# Nanobody variants against a DUF86 domain-containing protein

The target was a DUF86 domain-containing protein from Betaproteobacteria.

Target sequence: MITAAMLGSIEEAGAAVLTLTEGLEEGELLGSRLTRGEVTRQLGVLAAMLRDLPGSAAQAMPEIDWAGWRGMGIALRNEGPARDEALWFGVRSLVPATLSWLRVYRQSQPELFRFAA

Starting nanobody, numbered sequentially along the chain: EVQLLESGGGEVQPGGSLRLSCAASGFTFSKTFMSWYRQAPGKQREWVSVIFKSGYAWYAESVKGRFTISRDNAKNTLYLQMSSLRAEDTAVYYCAKPSDRPSDPKYYWGQGTLVTVKP

Modelled complex:
Amino acid sequence: MITAAMLGSIEEAGAAVLTLTEGLEEGELLGSRLTRGEVTRQLGVLAAMLRDLPGSAAQAMPEIDWAGWRGMGIALRNEGPARDEALWFGVRSLVPATLSWLRVYRQSQPELFRFAA
Amino acid sequence: EVQLLESGGGEVQPGGSLRLSCAASGFTFSKTFMSWYRQAPGKQREWVSVIFKSGYAWYAESVKGRFTISRDNAKNTLYLQMSSLRAEDTAVYYCAKPSDRPSDPKYYWGQGTLVTVKP
Repeated sequence: MITAAMLGSIEEAGAAVLTLTEGLEEGELLGSRLTRGEVTRQLGVLAAMLRDLPGSAAQAMPEIDWAGWRGMGIALRNEGPARDEALWFGVRSLVPATLSWLRVYRQSQPELFRFAA
Repeated sequence: EVQLLESGGGEVQPGGSLRLSCAASGFTFSKTFMSWYRQAPGKQREWVSVIFKSGYAWYAESVKGRFTISRDNAKNTLYLQMSSLRAEDTAVYYCAKPSDRPSDPKYYWGQGTLVTVKP
């Protein structure tokens, strides 16, 4: 269904962020135009997909940091030092926590992740 | 060794105020974002607020307008000023910092400080 496809895409984008930043320190991420650009793009995709999830799916997943992702969406639209700090927060906090909770939800609420039968 | 020591918790009446502190050591405090989390009895730990190196801050919707996170880099101390407290704010409050590397997703936590808002 639409929710399952969106959650799959969220997991893929999250995994891409972790792969792109594996082993990087903050200065290394922010000093690389290519890496920073792609991380920014992937975080934007994540924020948009999480925003667009059906309300019932969002309510089923209360441990996701919905306020943090809303803040991420706002920060990504604005240039400057606050955006760079938001990128690092996304890499170190929002993405890992979200993927960890999605793993839990896959086990406890598999219907969210199933395509329609 | 990273150490985070919370203090300032206690009992307070609804509508009251408390200020939490988190003394930090073992890392360059001024170069990392710091967060507050809380865990109410029988519930999972939830994010409350984050403050960045610049002083820019984000808040969970449930505390926006009532809580203010701040930092004093000269004292290596993180603060959470809580006002207009409600019964649902009763929890153990933790300060937290991320690992310095994204490949190590570990958080460092303090021991927590209990905030009780009387019914």

All structures and binding effects described here were computed rather than measured.

## 1. R101Y

Predicted affinity decreased with R101Y in CDR3. The binder's Arg101 had hydrogen-bonded through its backbone to target Arg92, whereas the tyrosine variant could not be placed reliably. A backbone bond does not itself require arginine, so that contact left the result unexplained. The starting sequence remained the working design.

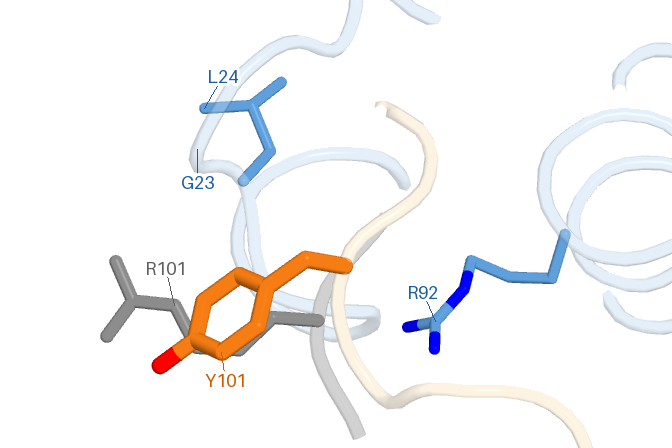
R101Y, with the old side chain in gray, the new one in orange, and target Gly23, Leu24 and Arg92 in blue. Throughout, dashed lines are the polar contacts of just the one model drawn; the text counts only contacts that most of the models share.

## 2. W58Y and S99N

Together, W58Y in CDR2 and S99N in CDR3 were expected to give a weaker binder. Trp58 had covered target Gly68, Gly71, Met72, Ala86 and Phe89, and the Ser99 backbone had bonded to target Arg92. The variant's binding mode was uncertain. Tyrosine may have covered that patch less fully, but the two effects could not be separated, and neither substitution was kept.

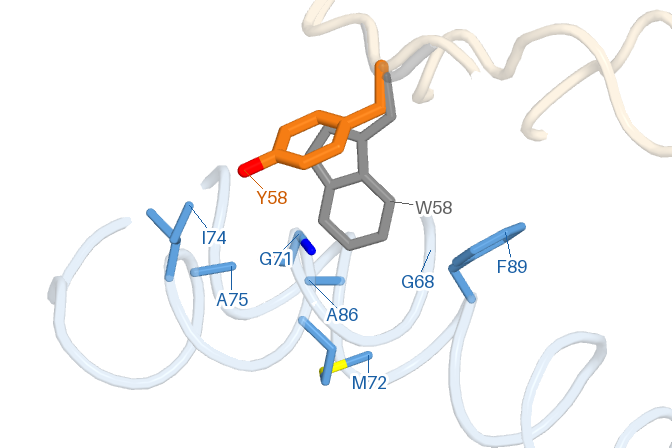
W58Y laid onto the earlier design's pose, near target Gly68, Gly71, Met72, Ala86 and Phe89.

## 3. V50L and P98Q

Combining V50L in CDR2 with P98Q in CDR3 lowered predicted affinity. Val50 had rested against target Phe89, while Pro98 had only grazed target Arg92. No dependable complex emerged, and the pair was dropped. Crowding by leucine or loss of proline's backbone restraint could each have contributed.

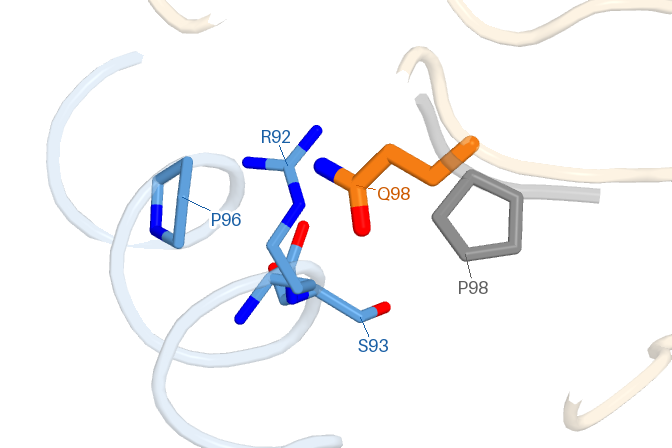
P98Q laid onto the earlier design's pose, beside target Arg92, Ser93 and Pro96.

## 4. S99D

S99D increased predicted affinity and entered the working design. Aspartate kept the backbone hydrogen bond that serine had made to target Arg92, and the binder's Trp58 gained contact with target Ala75. A negative charge near the arginine may have suited this version of the loop, although no salt bridge appeared.

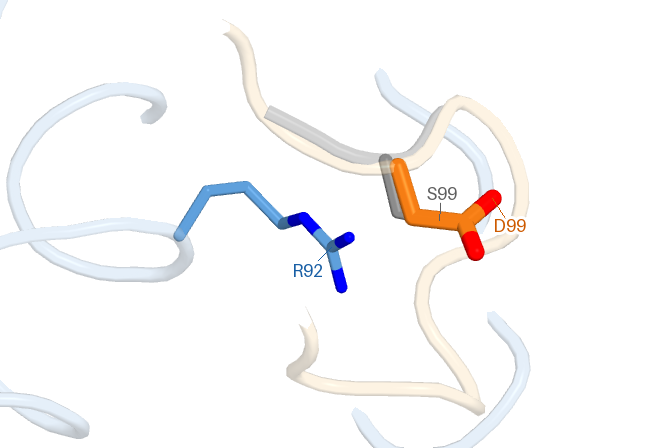
S99D beside target Arg92.

## 5. K53H

With K53H in CDR2, predicted affinity fell sharply. Lys53 had formed a salt bridge with target Glu26, while lying against target Glu85 and bonding to it through the backbone. The histidine variant had no well-defined placement. Shorter and mostly neutral, histidine probably could not replace a flexible cation between two acids, and lysine stayed.

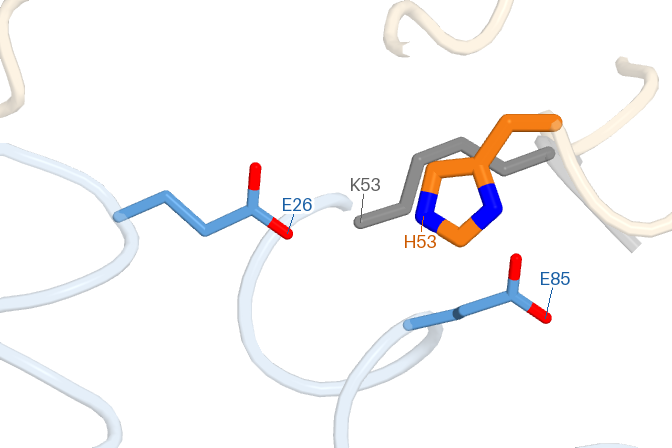
K53H laid onto the earlier design's pose, with target Glu26 and Glu85.

## 6. P102S

The CDR3 substitution P102S was expected to make a stronger binder and was carried forward. Pro102 had leaned on target Gly23, Leu24 and Arg92, with a backbone hydrogen bond to the arginine. Ser102 made backbone-to-backbone hydrogen bonds with target Gly23 and Leu24. Proline lacks an amide hydrogen and restricts the chain, so replacing it plausibly let the two loops pair.

Elsewhere, the binder's Arg101 gained contact with target Gly23 and Leu24, and its Trp47 with target Phe89, while Trp58 lost touch with target Ala75.

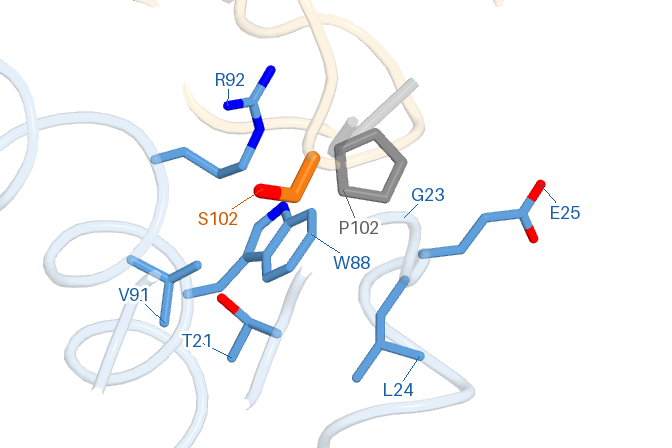
P102S among target Gly23, Leu24, Glu25, Trp88 and Arg92.

## 7. V50I

A large decrease in predicted affinity followed V50I, which was discarded. Valine had sat against target Phe89, and with isoleucine the complex could not be modelled convincingly. Isoleucine preserves valine's branching and hydrophobicity, so the result suggested very little spare room beside that ring.

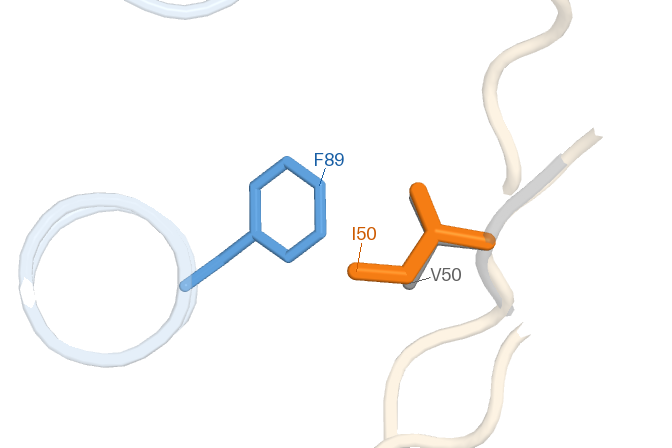
V50I laid onto the earlier design's pose, next to target Phe89.

## 8. P98V

The P98V variant was expected to be a much weaker binder. In the working design, Pro98 lay against target Arg92, but valine's contacts could not be assigned with confidence. The two residues are similar in size, which suggested that the proline ring helped shape CDR3. Proline was retained.

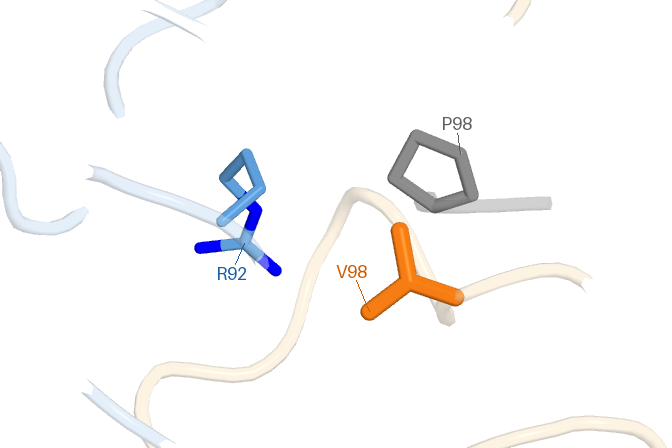
P98V next to target Arg92.

## 9. S54N

Predicted affinity dropped steeply with S54N in CDR2. Ser54 had hydrogen-bonded to target Glu85 through both its backbone and its hydroxyl, and the variant gave no trustworthy arrangement. Asparagine can also donate hydrogen bonds, but its longer side chain probably could not reproduce that compact grip on the carboxylate. Serine stayed.

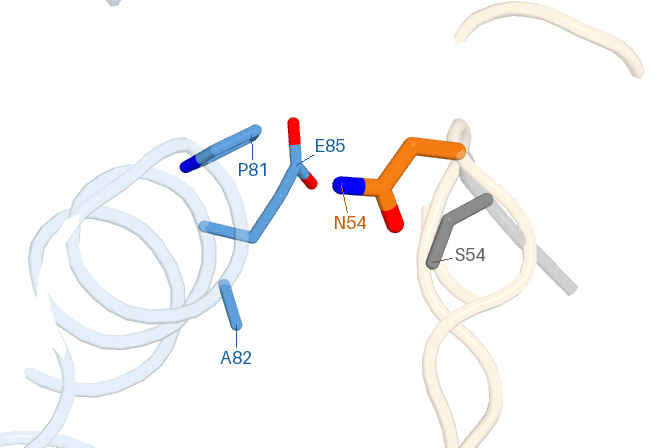
S54N with target Pro81, Ala82 and Glu85.

## 10. V50F and W58T

Pairing V50F with W58T greatly decreased predicted affinity, and neither was kept. Both original residues had touched target Phe89, with Trp58 also spanning the target helix from Gly68 to Met72. The variant's orientation was unresolved. Phenylalanine may have overfilled a tight site while threonine left a broad surface uncovered, though their separate effects were unknown.

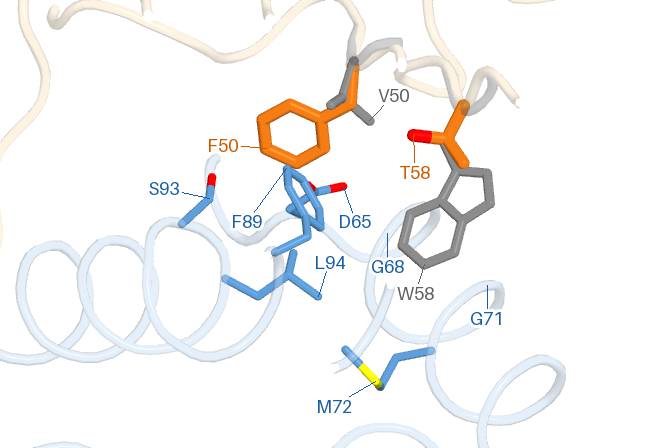
W58T and V50F laid onto the earlier design's pose, near target Gly68, Gly71, Met72 and Phe89.

## 11. K53N

K53N was expected to weaken binding substantially and was set aside. Lysine had engaged target Glu26 and Glu85, whereas no reliable interface was found with asparagine. As with histidine, the likely problem was the loss of reach and positive charge beside those glutamates.

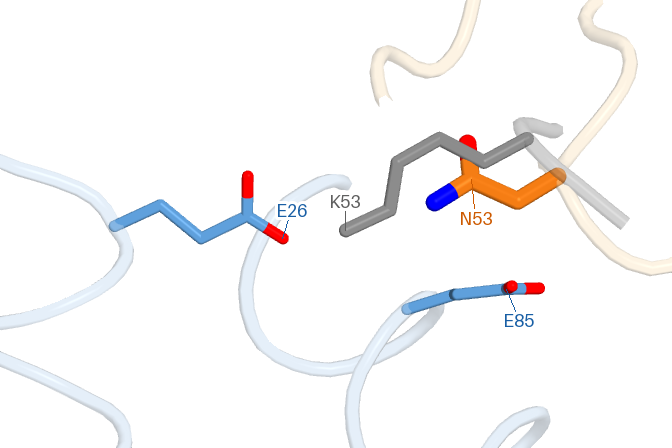
K53N with target Glu26 and Glu85.

## 12. D99S

Predicted affinity rose with D99S, which returned the starting serine to the working design. Asp99 had bonded to target Arg92 through its backbone alone, and serine kept that bond while adding one from its hydroxyl. Aspartate had been favored when the binder carried Pro102, so the preference at position 99 apparently depended on the surrounding loop, which now held Ser102.

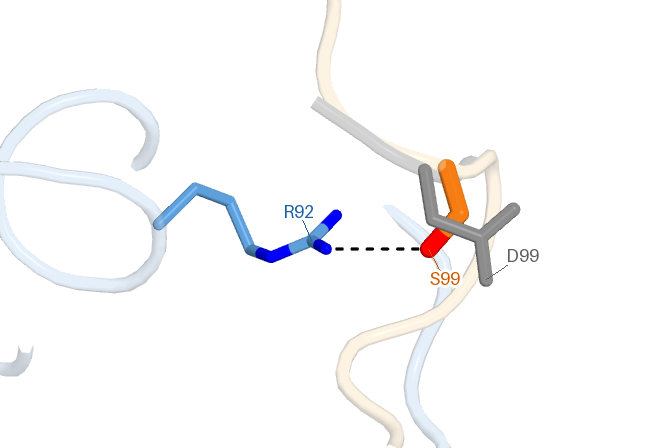
D99S beside target Arg92.

## 13. R101D

R101D caused a large decrease in predicted affinity and was not adopted. By now Arg101 lay along target Gly23, Leu24 and Glu25, hydrogen-bonded to the Gly23 backbone and formed salt bridges with target Glu25 and Glu28. Aspartate retained only the backbone bond to target Arg92, and the binder's Tyr107 lost contact with that same residue. A short, negative side chain was presumably a poor match for this acidic stretch.

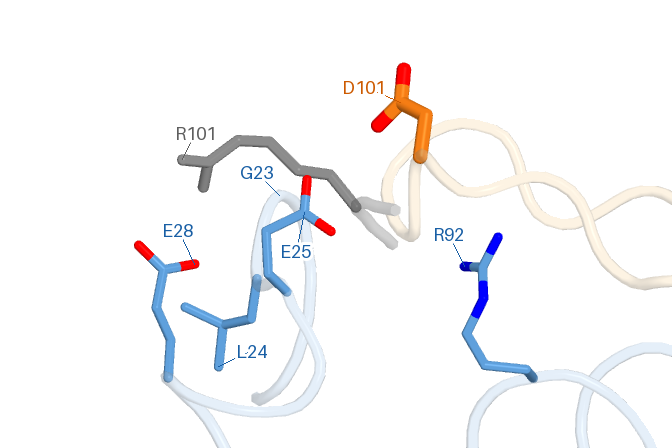
R101D with target Gly23, Leu24, Glu25, Glu28 and Arg92.

## 14. Y56D and D100R

With Y56D in CDR2 and D100R in CDR3, the nanobody was expected to be a much stronger binder, and both joined the working design. Asp100 had only skimmed the target, including its Glu25 and Glu26, whereas Arg100 settled against Glu25 and formed a salt bridge. Tyr56 had made no consistent contact, and Asp56 sat near the like charge of target Glu85. The binder's Trp47 also gained contact with target Gly68.

The charge reversal at position 100 offered the more natural explanation, but neither substitution was tried alone, so the gain belonged to the pair.

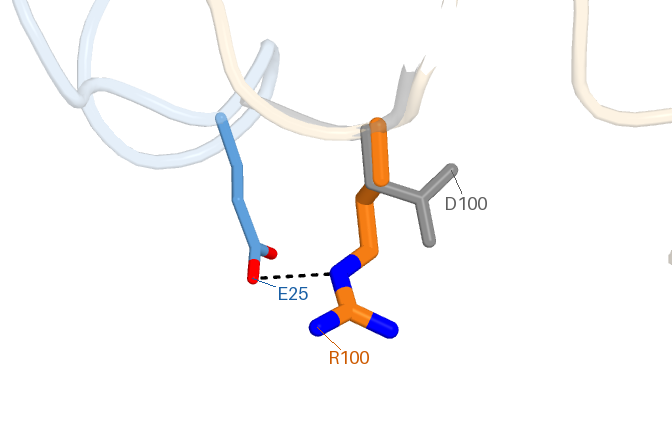
D100R beside target Glu25.

## 15. F33W

In CDR1, F33W lowered predicted affinity markedly. Phe33 had nestled against target Trp88, Phe89 and Arg92, and tryptophan exchanged the Trp88 contact for one with target Glu85. The binder's Lys53 gained packing against that glutamate, but Ser54 lost its hydrogen bonds to it, and Pro98 lost contact with target Arg92. The larger ring seemed to disturb its neighbors, and phenylalanine stayed.

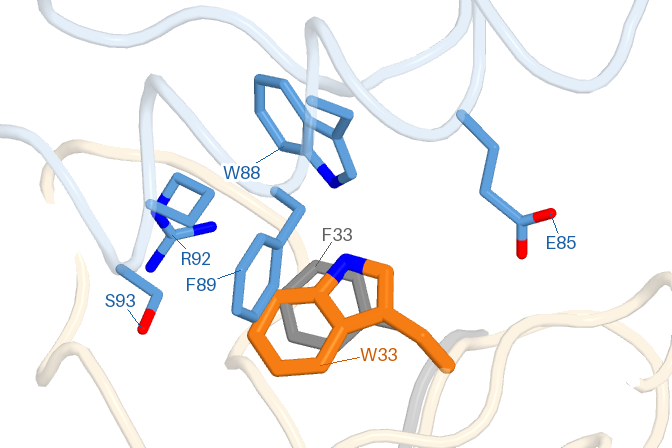
F33W among target Glu85, Trp88, Phe89, Arg92 and Ser93.

## 16. F33W and K106R

F33W combined with K106R in CDR3 was expected to bind far more weakly than the working design. Lys106 had scarcely reached target Arg92, while Arg106 made a backbone hydrogen bond to it and touched target Pro96. Trp33 met target Phe89 and Arg92 but again missed Trp88, and the changes at the binder's Lys53, Ser54 and Pro98 recurred. The new contacts evidently did not offset the tryptophan, and both substitutions were dropped.

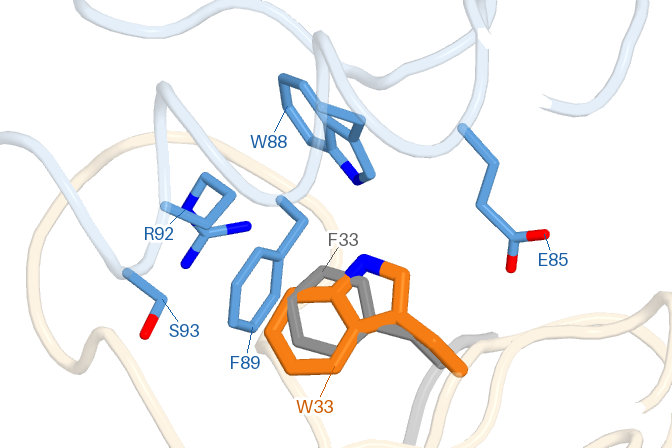
F33W in the double variant, with target Glu85, Trp88, Phe89, Arg92 and Ser93.

## 17. Y107H

Predicted affinity decreased with Y107H in CDR3. Tyr107 had rested against target Arg92, whereas histidine made only glancing contact with target Arg92 and Ser93. The smaller ring probably covered the arginine less well, and tyrosine was retained.

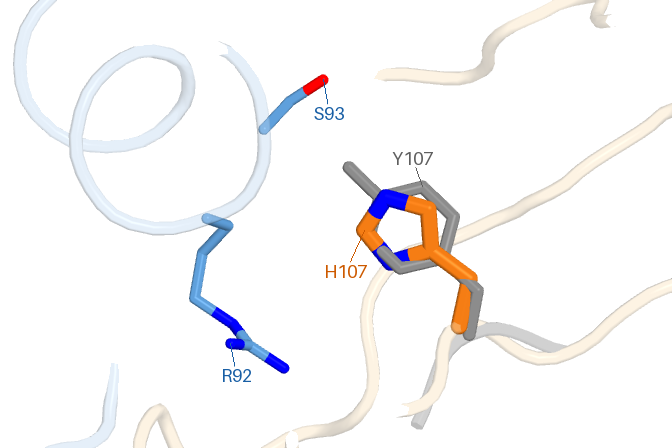
Y107H near target Arg92 and Ser93.

## 18. F33Y

F33Y left predicted affinity essentially unchanged, so the working design kept Phe33. Tyrosine preserved the contacts with target Trp88 and Phe89 but not Arg92. That arginine also lost backbone bonds from the binder's Ser99 and Arg101, and its contact with Ser102. In return, Ser99 bonded through its backbone to target Trp88, Arg100 paired backbones with target Glu26, and Lys53 leaned on target Glu85. These gains and losses may have roughly cancelled.

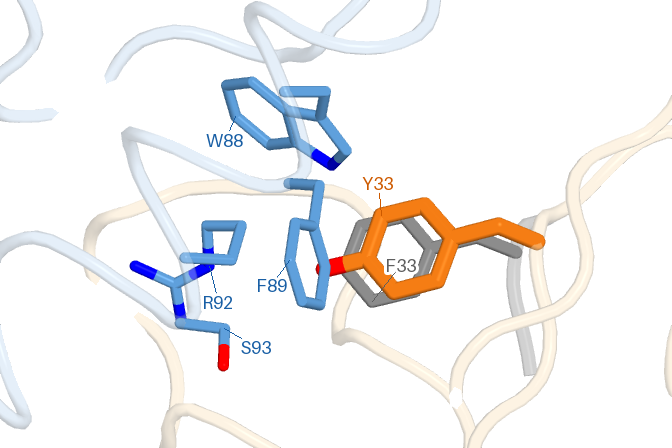
F33Y among target Trp88, Phe89, Arg92 and Ser93.

## The final design

The best design overall was variant 14, which was expected to be a much stronger binder than the start and had a confidently modelled interface. It carried Y56D, D100R and P102S, with position 99 back at serine.

Final sequence: EVQLLESGGGEVQPGGSLRLSCAASGFTFSKTFMSWYRQAPGKQREWVSVIFKSGDAWYAESVKGRFTISRDNAKNTLYLQMSSLRAEDTAVYYCAKPSRRSSDPKYYWGQGTLVTVKP

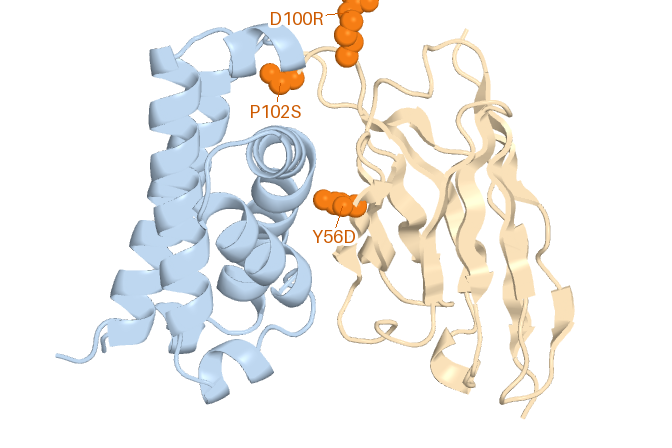
The final complex, with the target in pale blue, the binder in pale orange and the side chains that differ from the start as orange spheres.

## What this target wants from a binder

The predictions favored closely fitted hydrophobic residues around target Phe89, supplied by the binder's Phe33, Trp47, Val50, Phe52 and Trp58. Position 33 accepted phenylalanine or tyrosine, and position 50 did best with valine. The broad ring of Trp58 appeared to suit the target's exposed helical glycines, although it was only ever replaced alongside another residue.

Toward target Glu25, Glu26 and Glu28, the models favored long, positive side chains: Lys53, Arg101 and, on the evidence of a paired substitution, Arg100. Serine suited the close hydrogen-bonding sites, with the binder's Ser54 holding target Glu85, Ser102 pairing with the backbone of target Leu24, and Ser99 engaging target Arg92 through its hydroxyl once Ser102 was present. The binder's Pro98 and Tyr107 provided further packing around that arginine.

The predictions argued against larger side chains at binder positions 50 and 54, tryptophan at 33, a smaller ring at 107, replacement of Pro98, and removal of the positive charge at 53 or 101.